Antibody Fv variants against a Marinomonas YqcC-like protein

The target is a YqcC-like domain-containing protein from Marinomonas.

Target sequence: MNTAYPMHSRLAELLINVEMVMREGGLWECEPPSEQAMQSNVPFCVDTMSFAQWLRYIMVEKFKVLIEHGAPLPKQCHVSPMAVEAFKEMDPTVLKNLVKRLDKIDQHLSSQTLSDNSVS

Starting Fv, numbered sequentially along each chain: VH: QVQLVQSGAEVKKPGSSVKVSCKASGGSIRNYFVHWVRQAPGQGLEWMGIINPLNGKTYYNQRFKGRVTITADESTSTAYMELSSLRSEDTAVYYCAREGIFLTEPGGFDVWGQGTLVTVSS VL: DIVMTQTPLSLSVTPGQPASISCRSSQSLDDVDGYKNLHWYLQKPGQSPQLLIYEASNRASGVPDRFSGSGSGTDFTLKISRVEAEDVGVYYCMQTKTRLITFGQGTKLEIK

Predicted starting complex, target first:
């Protein structure tokens, strides 16, 4: 109970920072994807929506639901490398700020694996 | 163990251009932004611009916009800086430096080239 | 544009004594998540700059533990607990908070 809540609380903070950087970079203001686009089985829905749409309407919303229900969090997340490839027209300073926040989410979720491996 | 190796010193006449190269040895520039910084004799450090070698996107210090062009060839792990319409006040040592894109690398510019002296004289 | 102001601009230190260099910025260098966009460099005579401290307080690889960094917001400090002869050179702070990257004017450290 307590271990799950500290991880979820930190993730909630990290999601707020992603939103802020996306707003500063002009990425947050994007149209919701269609219901059909959200049914994609391709990683990151690269066939049906932009990466900014996936971040805002898929990833952020999925994590919010997990936080609200205290549900298990994914133990692997590799969103920051995808951002570098997806935002190839982006100003490098905007990209740097976004990748920094996504990398913190990736590292935070991966830390659960280290916690699960007991160390004397 | 990664080194940034720059091209050699140059002597240029006013009004000409110079192109300085910066090659990564012992590694790649793929996951790094490349910056250019100059230092006039006896002066401090002045940032010139940044490039993402993967996509070629740049951002320049406005003092140099229009005269500076930064490019990269990711396949040879080499970045370039070209300064046009040279004047005597462009006499300086020009450095390249790298910045990690991901938090797995230290912040700031962790590796610098050895510097390239560009002398602009009649 | 963020203006970076170093004090003092010159420092003369007896070997073995401590040294302290201040860097003040015209705007906060802290991100909302606590990331500190302030880095310290040493440029030894005739050399390129080398990273000493990144993100205000982290020592770069190979940097002796007599170097430490601290601070937040607009006020940052580099300390050398015991100055040695190889510490001579010019110290620069650099901010990466904004698109336009700026350096302090430099602090020249000399041995008395």
């Amino acid at each position: 109970m307590n271990t799950a809540y500290p991880m979820h609380s930190r993730l909630a903070e990290l999601l707020i920072n992603v939103e802020m950087v996306m707003r500063e970079g002009g990425l947050w203001e994007c149209e919701p994807p269609s219901e059909q686009a959200m049914q994609s089985n391709v990683p990151f829905c690269v066939d049906t929506m932009s990466f900014a749409q996936w971040l805002r309407y898929i990833m952020v919303e999925k994590f919010k639901v997990l936080i609200e229900h205290g549900a298990p969090l994914p133990k692997q997340c590799h969103v920051s490398p995808m951002a570098v490839e997806a935002f190839k027209e982006m100003d490098p300073t905007v990209l740097k700020n976004l990748v920094k926040r996504l990398d913190k989410i990736d590292q935070h979720l991966s830390s659960q694996t280290l916690s699960d491996n007991s160390v004397s | 163990q990664v080194q940034l190796v720059q091209s050699g010193a140059e002597v240029k006449k006013p009004g000409s251009s110079v192109k300085v190269s910066c090659k990564a040895s012992g590694g790649s520039i793929r996951n790094y932004f490349v910056h250019w910084v100059r230092q006039a004799p006896g002066q401090g450090l002045e940032w010139m611009g940044i490039i993402n070698p993967l996509n070629g996107k740049t951002y320049y210090n406005q003092r140099f916009k229009g005269r500076v062009t930064i490019t990269a060839d990711e396949s040879t792990s080499t970045a370039y800086m070209e300064l046009s319409s040279l004047r005597s006040e462009d006499t300086a040592v020009y450095y390249c430096a790298r910045e990690g894109i991901f938090l797995t690398e230290p912040g700031g510019f962790d590796v610098w080239g050895q510097g390239t002296l560009v002398t602009v004289s009649s | 544009d963020i203006v970076m102001t170093q004090t003092p601009l010159s420092l003369s230190v007896t070997p073995g004594q401590p040294a302290s260099i201040s860097c003040r910025s015209s705007q906060s260098l802290d991100d909302v998540d606590g990331y500190k966009n302030l880095h310290w460099y040493l440029q030894k005579p005739g050399q390129s700059p080398q990273l000493l401290i990144y993100e205000a307080s982290n020592r770069a690889s190979g940097v002796p533990d007599r170097f430490s960094g601290s601070g937040s917001g607009t006020d940052f400090t580099l300390k050398i607990s015991r100055v040695e002869a190889e510490d001579v050179g010019v110290y620069y702070c650099m901010q990466t908070k904004t698109r336009l990257i700026t350096f302090g004017q430099g602090t020249k450290l000399e041995i008395k």

All structures and binding effects described here are computed predictions rather than experimental measurements.

1. The first mutant carries VL R99H in CDR-L3. In the starting design, our running best, Arg99 forms a salt bridge with target Asp91 and rests against target Thr93. Is R99H a gain, a loss or no change?

Result: A predicted loss. His99 cannot be placed reliably, so the cause is uncertain, but its rigid ring may be poorly shaped to engage these polar neighbours.

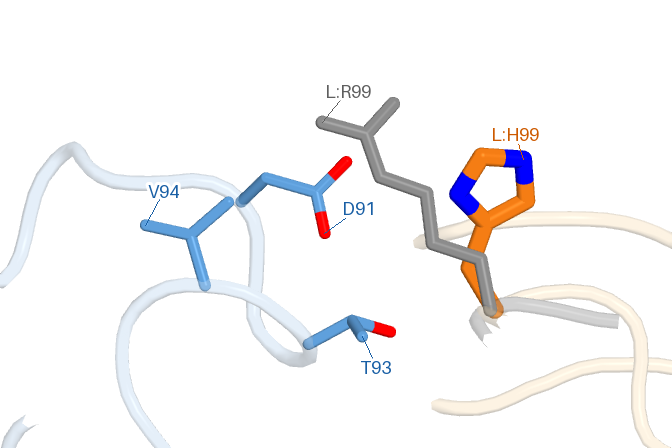
VL R99H near target Asp91, Thr93 and Val94, with the old side chain in gray, the new one in orange and target residues in blue. In every panel, a dashed line is a polar contact in that particular model; a bond that most other predictions lack is treated as absent in the text.

2. VH T104I changes a CDR-H3 threonine that only grazes target Asp103 and Gln107. How does this mutant compare with the running best?

Result: It probably underperforms. There is no dependable model of the isoleucine, and the threonine's faint contacts do not explain the drop.

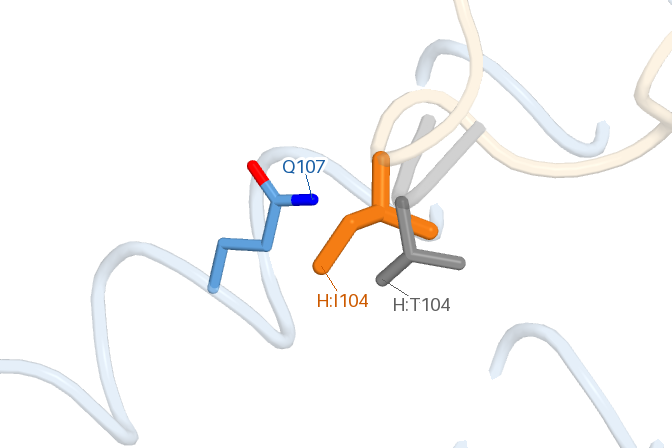
VH T104I beside target Gln107.

3. VH L103I alters the adjacent CDR-H3 residue. Leu103 lies against target Lys100, Asp103 and Lys104, and its backbone hydrogen-bonds to that aspartate. What happens to binding?

Result: Predicted binding is roughly unchanged, and the leucine stays. Ile103 keeps those contacts and also reaches target Gln107. The two similarly sized hydrophobic side chains seem to cover this patch about equally well.

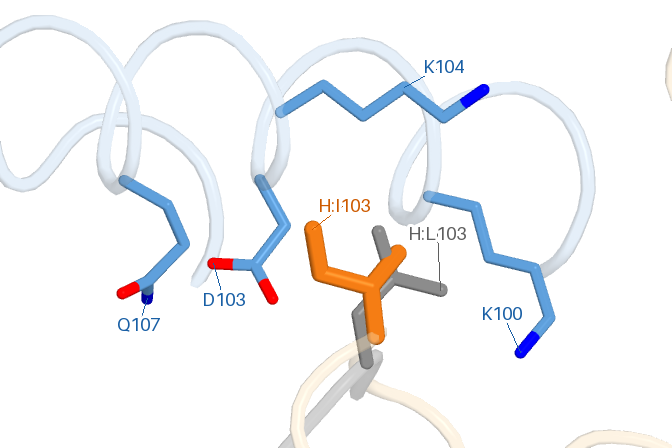
VH L103I among target Lys100, Asp103, Lys104 and Gln107.

4. VH E99Y replaces a CDR-H3 glutamate that lies alongside target Lys96 and forms a salt bridge with it. Is the substitution tolerated without loss of predicted affinity?

Result: No, predicted affinity falls sharply. The tyrosine's position is uncertain. A bulky, neutral ring cannot balance the lysine's charge and may also crowd the base of the loop.

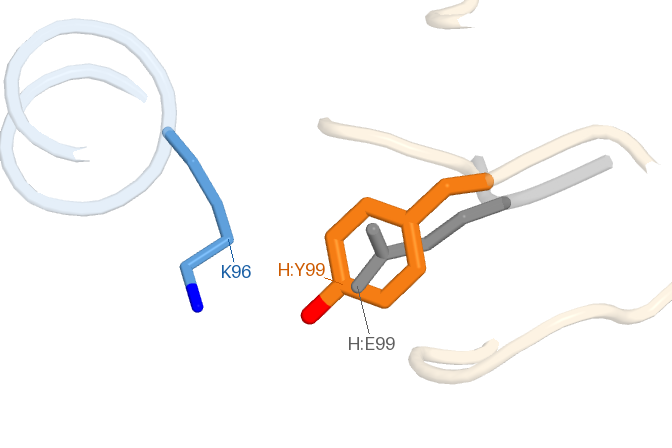
VH E99Y next to target Lys96.

5. VL V32F enlarges a CDR-L1 residue that touches target Met20. Does it bring a gain, a loss or no change?

Result: A predicted gain, and this mutant becomes the running best. Phe32 spreads across target Asn17, Met20, Val21 and Glu24. The ring probably helps by burying helix surface that valine is too short to reach.

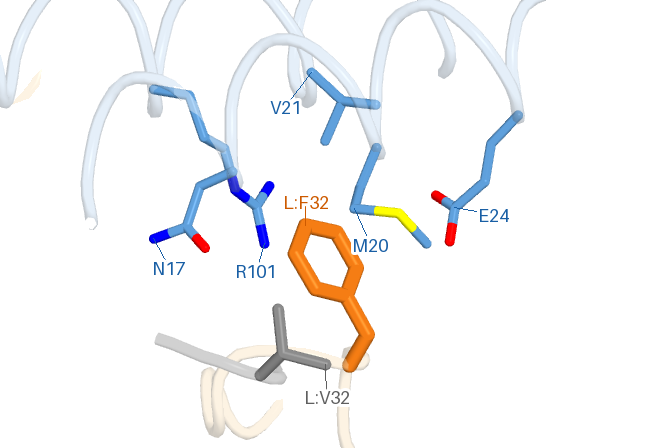
VL V32F with target Asn17, Met20, Val21, Glu24 and Arg101.

6. VL R99S puts serine in place of the CDR-L3 arginine that pairs with target Asp91 and touches target Thr93. How does it fare against the running best?

Result: It probably matches it, and the arginine is kept. Ser99 hydrogen-bonds to both target residues and adds a backbone hydrogen bond to Thr93, while VL Asp33 loses contact with target Asn17. The new bonds may make up for the missing salt bridge in a way that histidine apparently cannot.

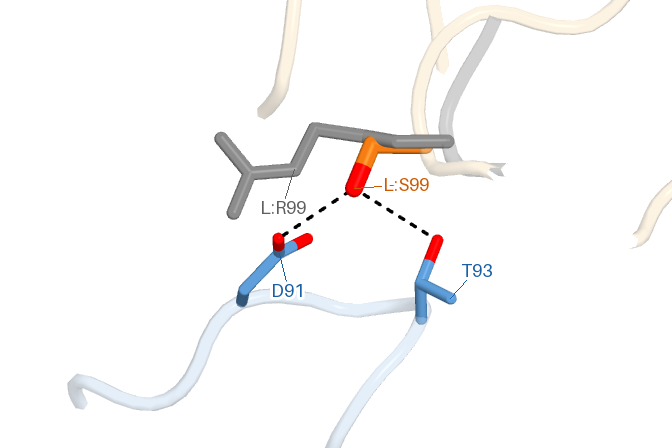
VL R99S beside target Asp91 and Thr93.

7. VH L103S shortens the CDR-H3 leucine, which in the running best covers target Lys100, Asp103, Lys104 and Gln107. What does this do to binding?

Result: Binding is predicted to weaken. Ser103 keeps the backbone bond to target Asp103 and adds hydrogen bonds to that residue and target Gln107, but the packing is gone. Since isoleucine is tolerated, nonpolar bulk seems to matter more here than extra hydrogen bonds.

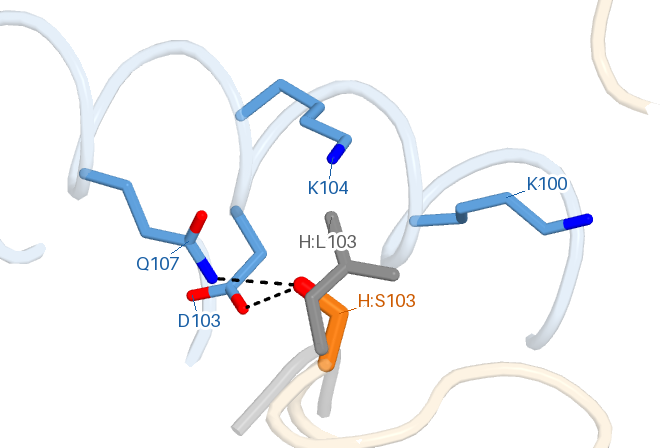
VH L103S among target Lys100, Asp103, Lys104 and Gln107.

8. VH F102D replaces a CDR-H3 ring nestled among target Ser80, Pro81, Val84, Val99 and Asp103. Can the Fv take this substitution without losing modelled affinity?

Result: No, the predicted loss is large. The aspartate has no reliable placement. It likely leaves a largely nonpolar patch uncovered and brings a negative charge close to target Asp103.

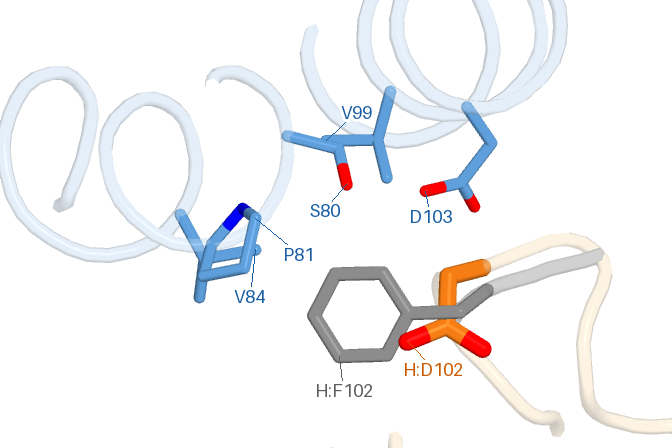
VH F102D with target Ser80, Pro81, Val84, Val99 and Asp103.

9. VL D33L changes a CDR-L1 aspartate that touches target Asn17 and forms a salt bridge with target Arg101. Gain, loss or no change?

Result: A large predicted loss. Where Leu33 would sit is unclear, but a hydrocarbon side chain cannot form the salt bridge, which is the likely cost.

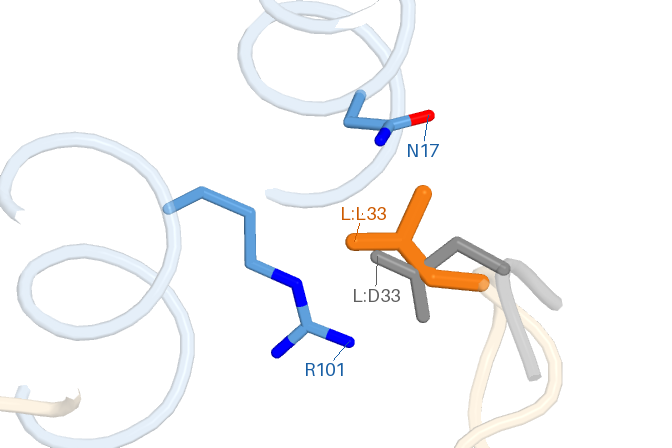
VL D33L laid onto the earlier design's pose, near target Asn17 and Arg101.

10. VH G107D adds a side chain to a CDR-H3 glycine that has no consistent contact with the target. How does the mutant measure up to the running best?

Result: It probably outperforms it, and G107D is carried forward. Asp107 forms salt bridges with target Lys96 and Lys100, and the VH Gly100 backbone gains a hydrogen bond to that same Lys96. Pairing with both lysines appears to outweigh the packing lost between VH Lys57 and target Glu89, and between VH Glu99 and target Lys96.

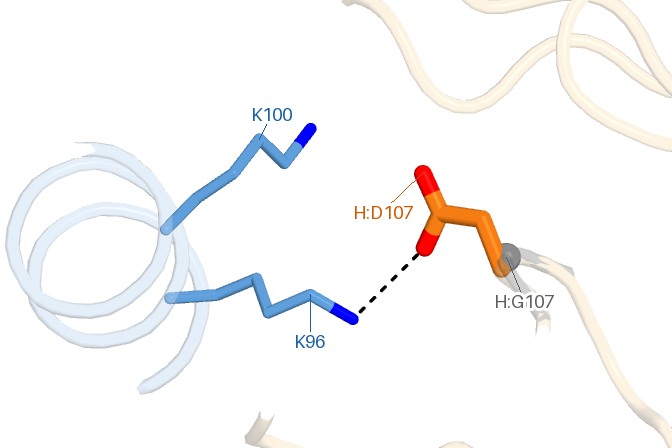
VH G107D with target Lys96 and Lys100.

11. VH F33Y adds a hydroxyl to a CDR-H1 ring that rests on target Pro92 and Lys96. How does binding respond?

Result: Modelled binding gets weaker. Tyr33 only brushes target Pro92, Leu95 and Lys96. The VH Gly100 hydrogen bond disappears, as does the packing of VH Ile101 on target Val99 and of VH Leu103 on target Gln107. Accommodating the hydroxyl may shift the ring and disturb CDR-H3.

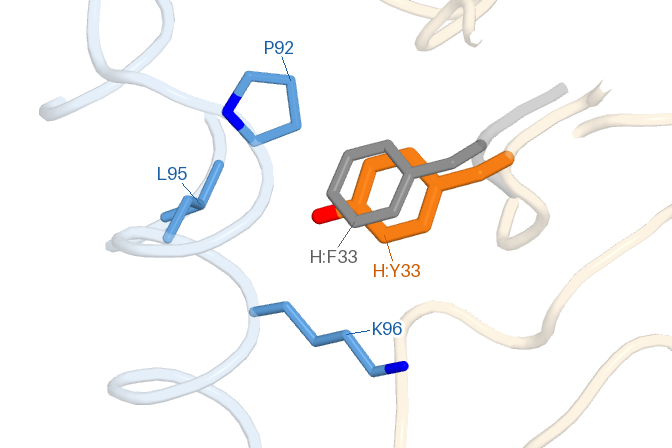
VH F33Y near target Pro92, Leu95 and Lys96.

12. VH I101V trims one carbon from a CDR-H3 isoleucine that contacts target Val84 and Val99. Is predicted affinity preserved?

Result: No, computed affinity drops steeply. Val101 still touches target Val99 but no longer reaches Val84. At target Lys96, the VH Gly100 hydrogen bond is lost, although VH Glu99 regains its packing. Isoleucine's extra length probably fills a hydrophobic gap and helps seat the loop.

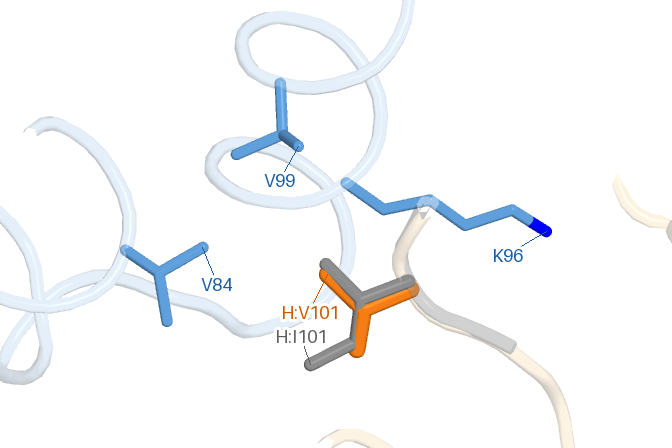
VH I101V with target Val84, Lys96 and Val99.

13. VH F102W puts a larger aromatic group where the CDR-H3 phenylalanine meets target Ser80, Pro81, Val84, Val99 and Asp103. Is this a gain, a loss or neither?

Result: A large loss is predicted. The tryptophan cannot be positioned with confidence and may simply be too big. Taken with F102D, this suggests a site that selects for both shape and nonpolar character.

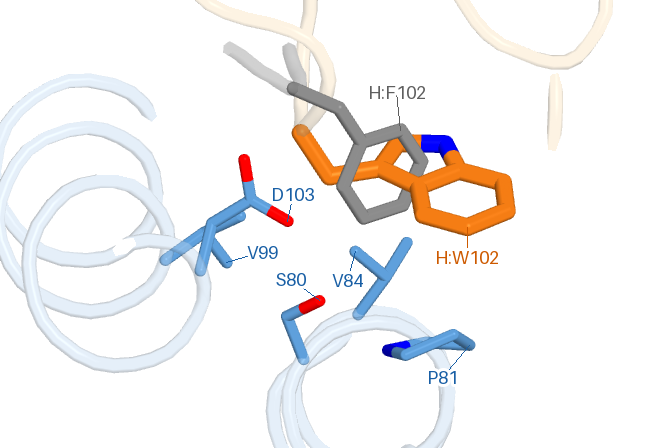
VH F102W among target Ser80, Pro81, Val84, Val99 and Asp103.

14. VL Y35F removes the hydroxyl from a CDR-L1 tyrosine lying against target Lys100 and Arg101. Where does this mutant stand relative to the running best?

Result: It probably outperforms it by a wide margin, and takes its place. Phe35 keeps both contacts and adds target Lys104, while VL Glu55 gains a salt bridge with target Lys100. VH Lys57 and Glu99 again pack against target Glu89 and Lys96, respectively, though VH Leu103 leaves target Gln107. Without the hydroxyl, the ring may fit better along the hydrocarbon stems of the basic side chains and leave room for the new salt bridge.

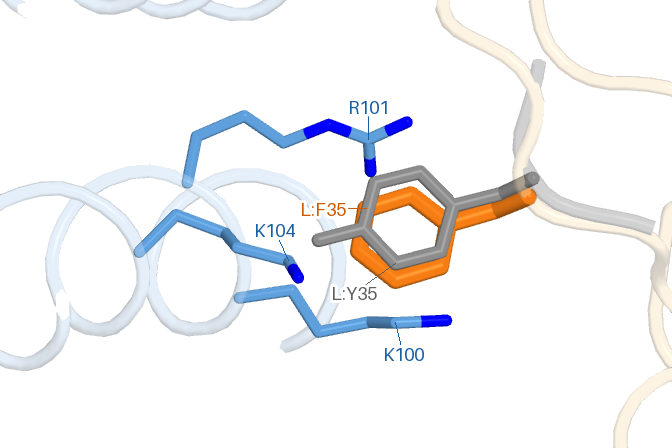
VL Y35F beside target Lys100, Arg101 and Lys104.

15. VH N55G removes a CDR-H2 side chain that leans on target Lys88 and hydrogen-bonds to its backbone. What happens to binding with glycine here?

Result: Predicted binding improves, and N55G is kept. Gly55 only skims target Lys88 and Glu89, but VH Asn52 takes over the bond to the Lys88 backbone. VH Arg30 also forms a salt bridge with target Glu85, and VH Phe33 reaches target Leu95. The benefit looks indirect, with glycine's flexibility perhaps letting nearby residues settle closer.

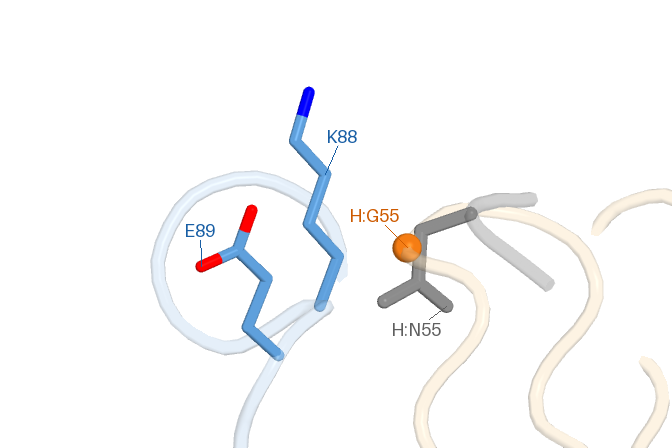
VH N55G near target Lys88 and Glu89.

The best design overall combines VH N55G/G107D with VL V32F/Y35F. It is predicted to bind far better than the start, and its interface is modelled with confidence.

Final Fv: VH: QVQLVQSGAEVKKPGSSVKVSCKASGGSIRNYFVHWVRQAPGQGLEWMGIINPLGGKTYYNQRFKGRVTITADESTSTAYMELSSLRSEDTAVYYCAREGIFLTEPDGFDVWGQGTLVTVSS VL: DIVMTQTPLSLSVTPGQPASISCRSSQSLDDFDGFKNLHWYLQKPGQSPQLLIYEASNRASGVPDRFSGSGSGTDFTLKISRVEAEDVGVYYCMQTKTRLITFGQGTKLEIK

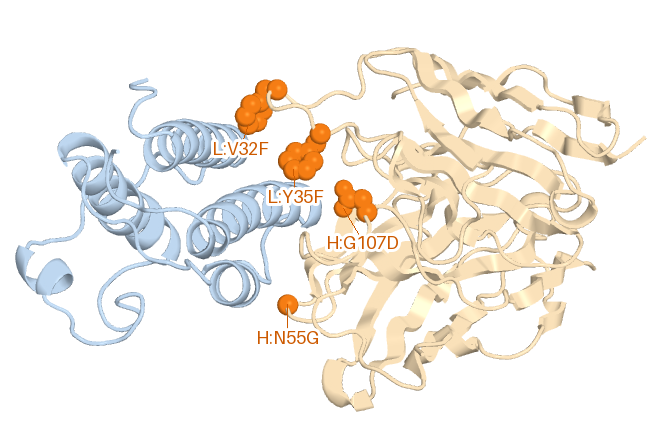
The whole final complex, with the target in pale blue, the Fv in pale orange and the side chains that differ from the start as orange spheres.

Against this target, the predictions favor acidic side chains facing its basic helix: VH Glu99 and Asp107 for target Lys96, VH Asp107 and VL Glu55 for target Lys100, and VL Asp31 and Asp33 for target Arg101. Opposite target Asp91 and Thr93, either arginine or serine serves at VL position 99.

They also favor closely fitted nonpolar groups. VH Ile101 and Phe102 cover target Val84 and Val99, while leucine or isoleucine suits VH position 103. Phenylalanine is preferred at VH 33 against target Pro92, at VL 32 against target Met20 and Val21, and at VL 35 along the basic helix. Glycine at VH 55 appears to help its neighbours engage.

The predictions argue against replacing VH Glu99 or VL Asp33 with bulky neutral residues, shortening VH Ile101 or Leu103, enlarging or charging VH Phe102, and using tyrosine at VH 33 or VL 35. Histidine at VL 99 and isoleucine at VH 104 are also disfavored, for less clear reasons.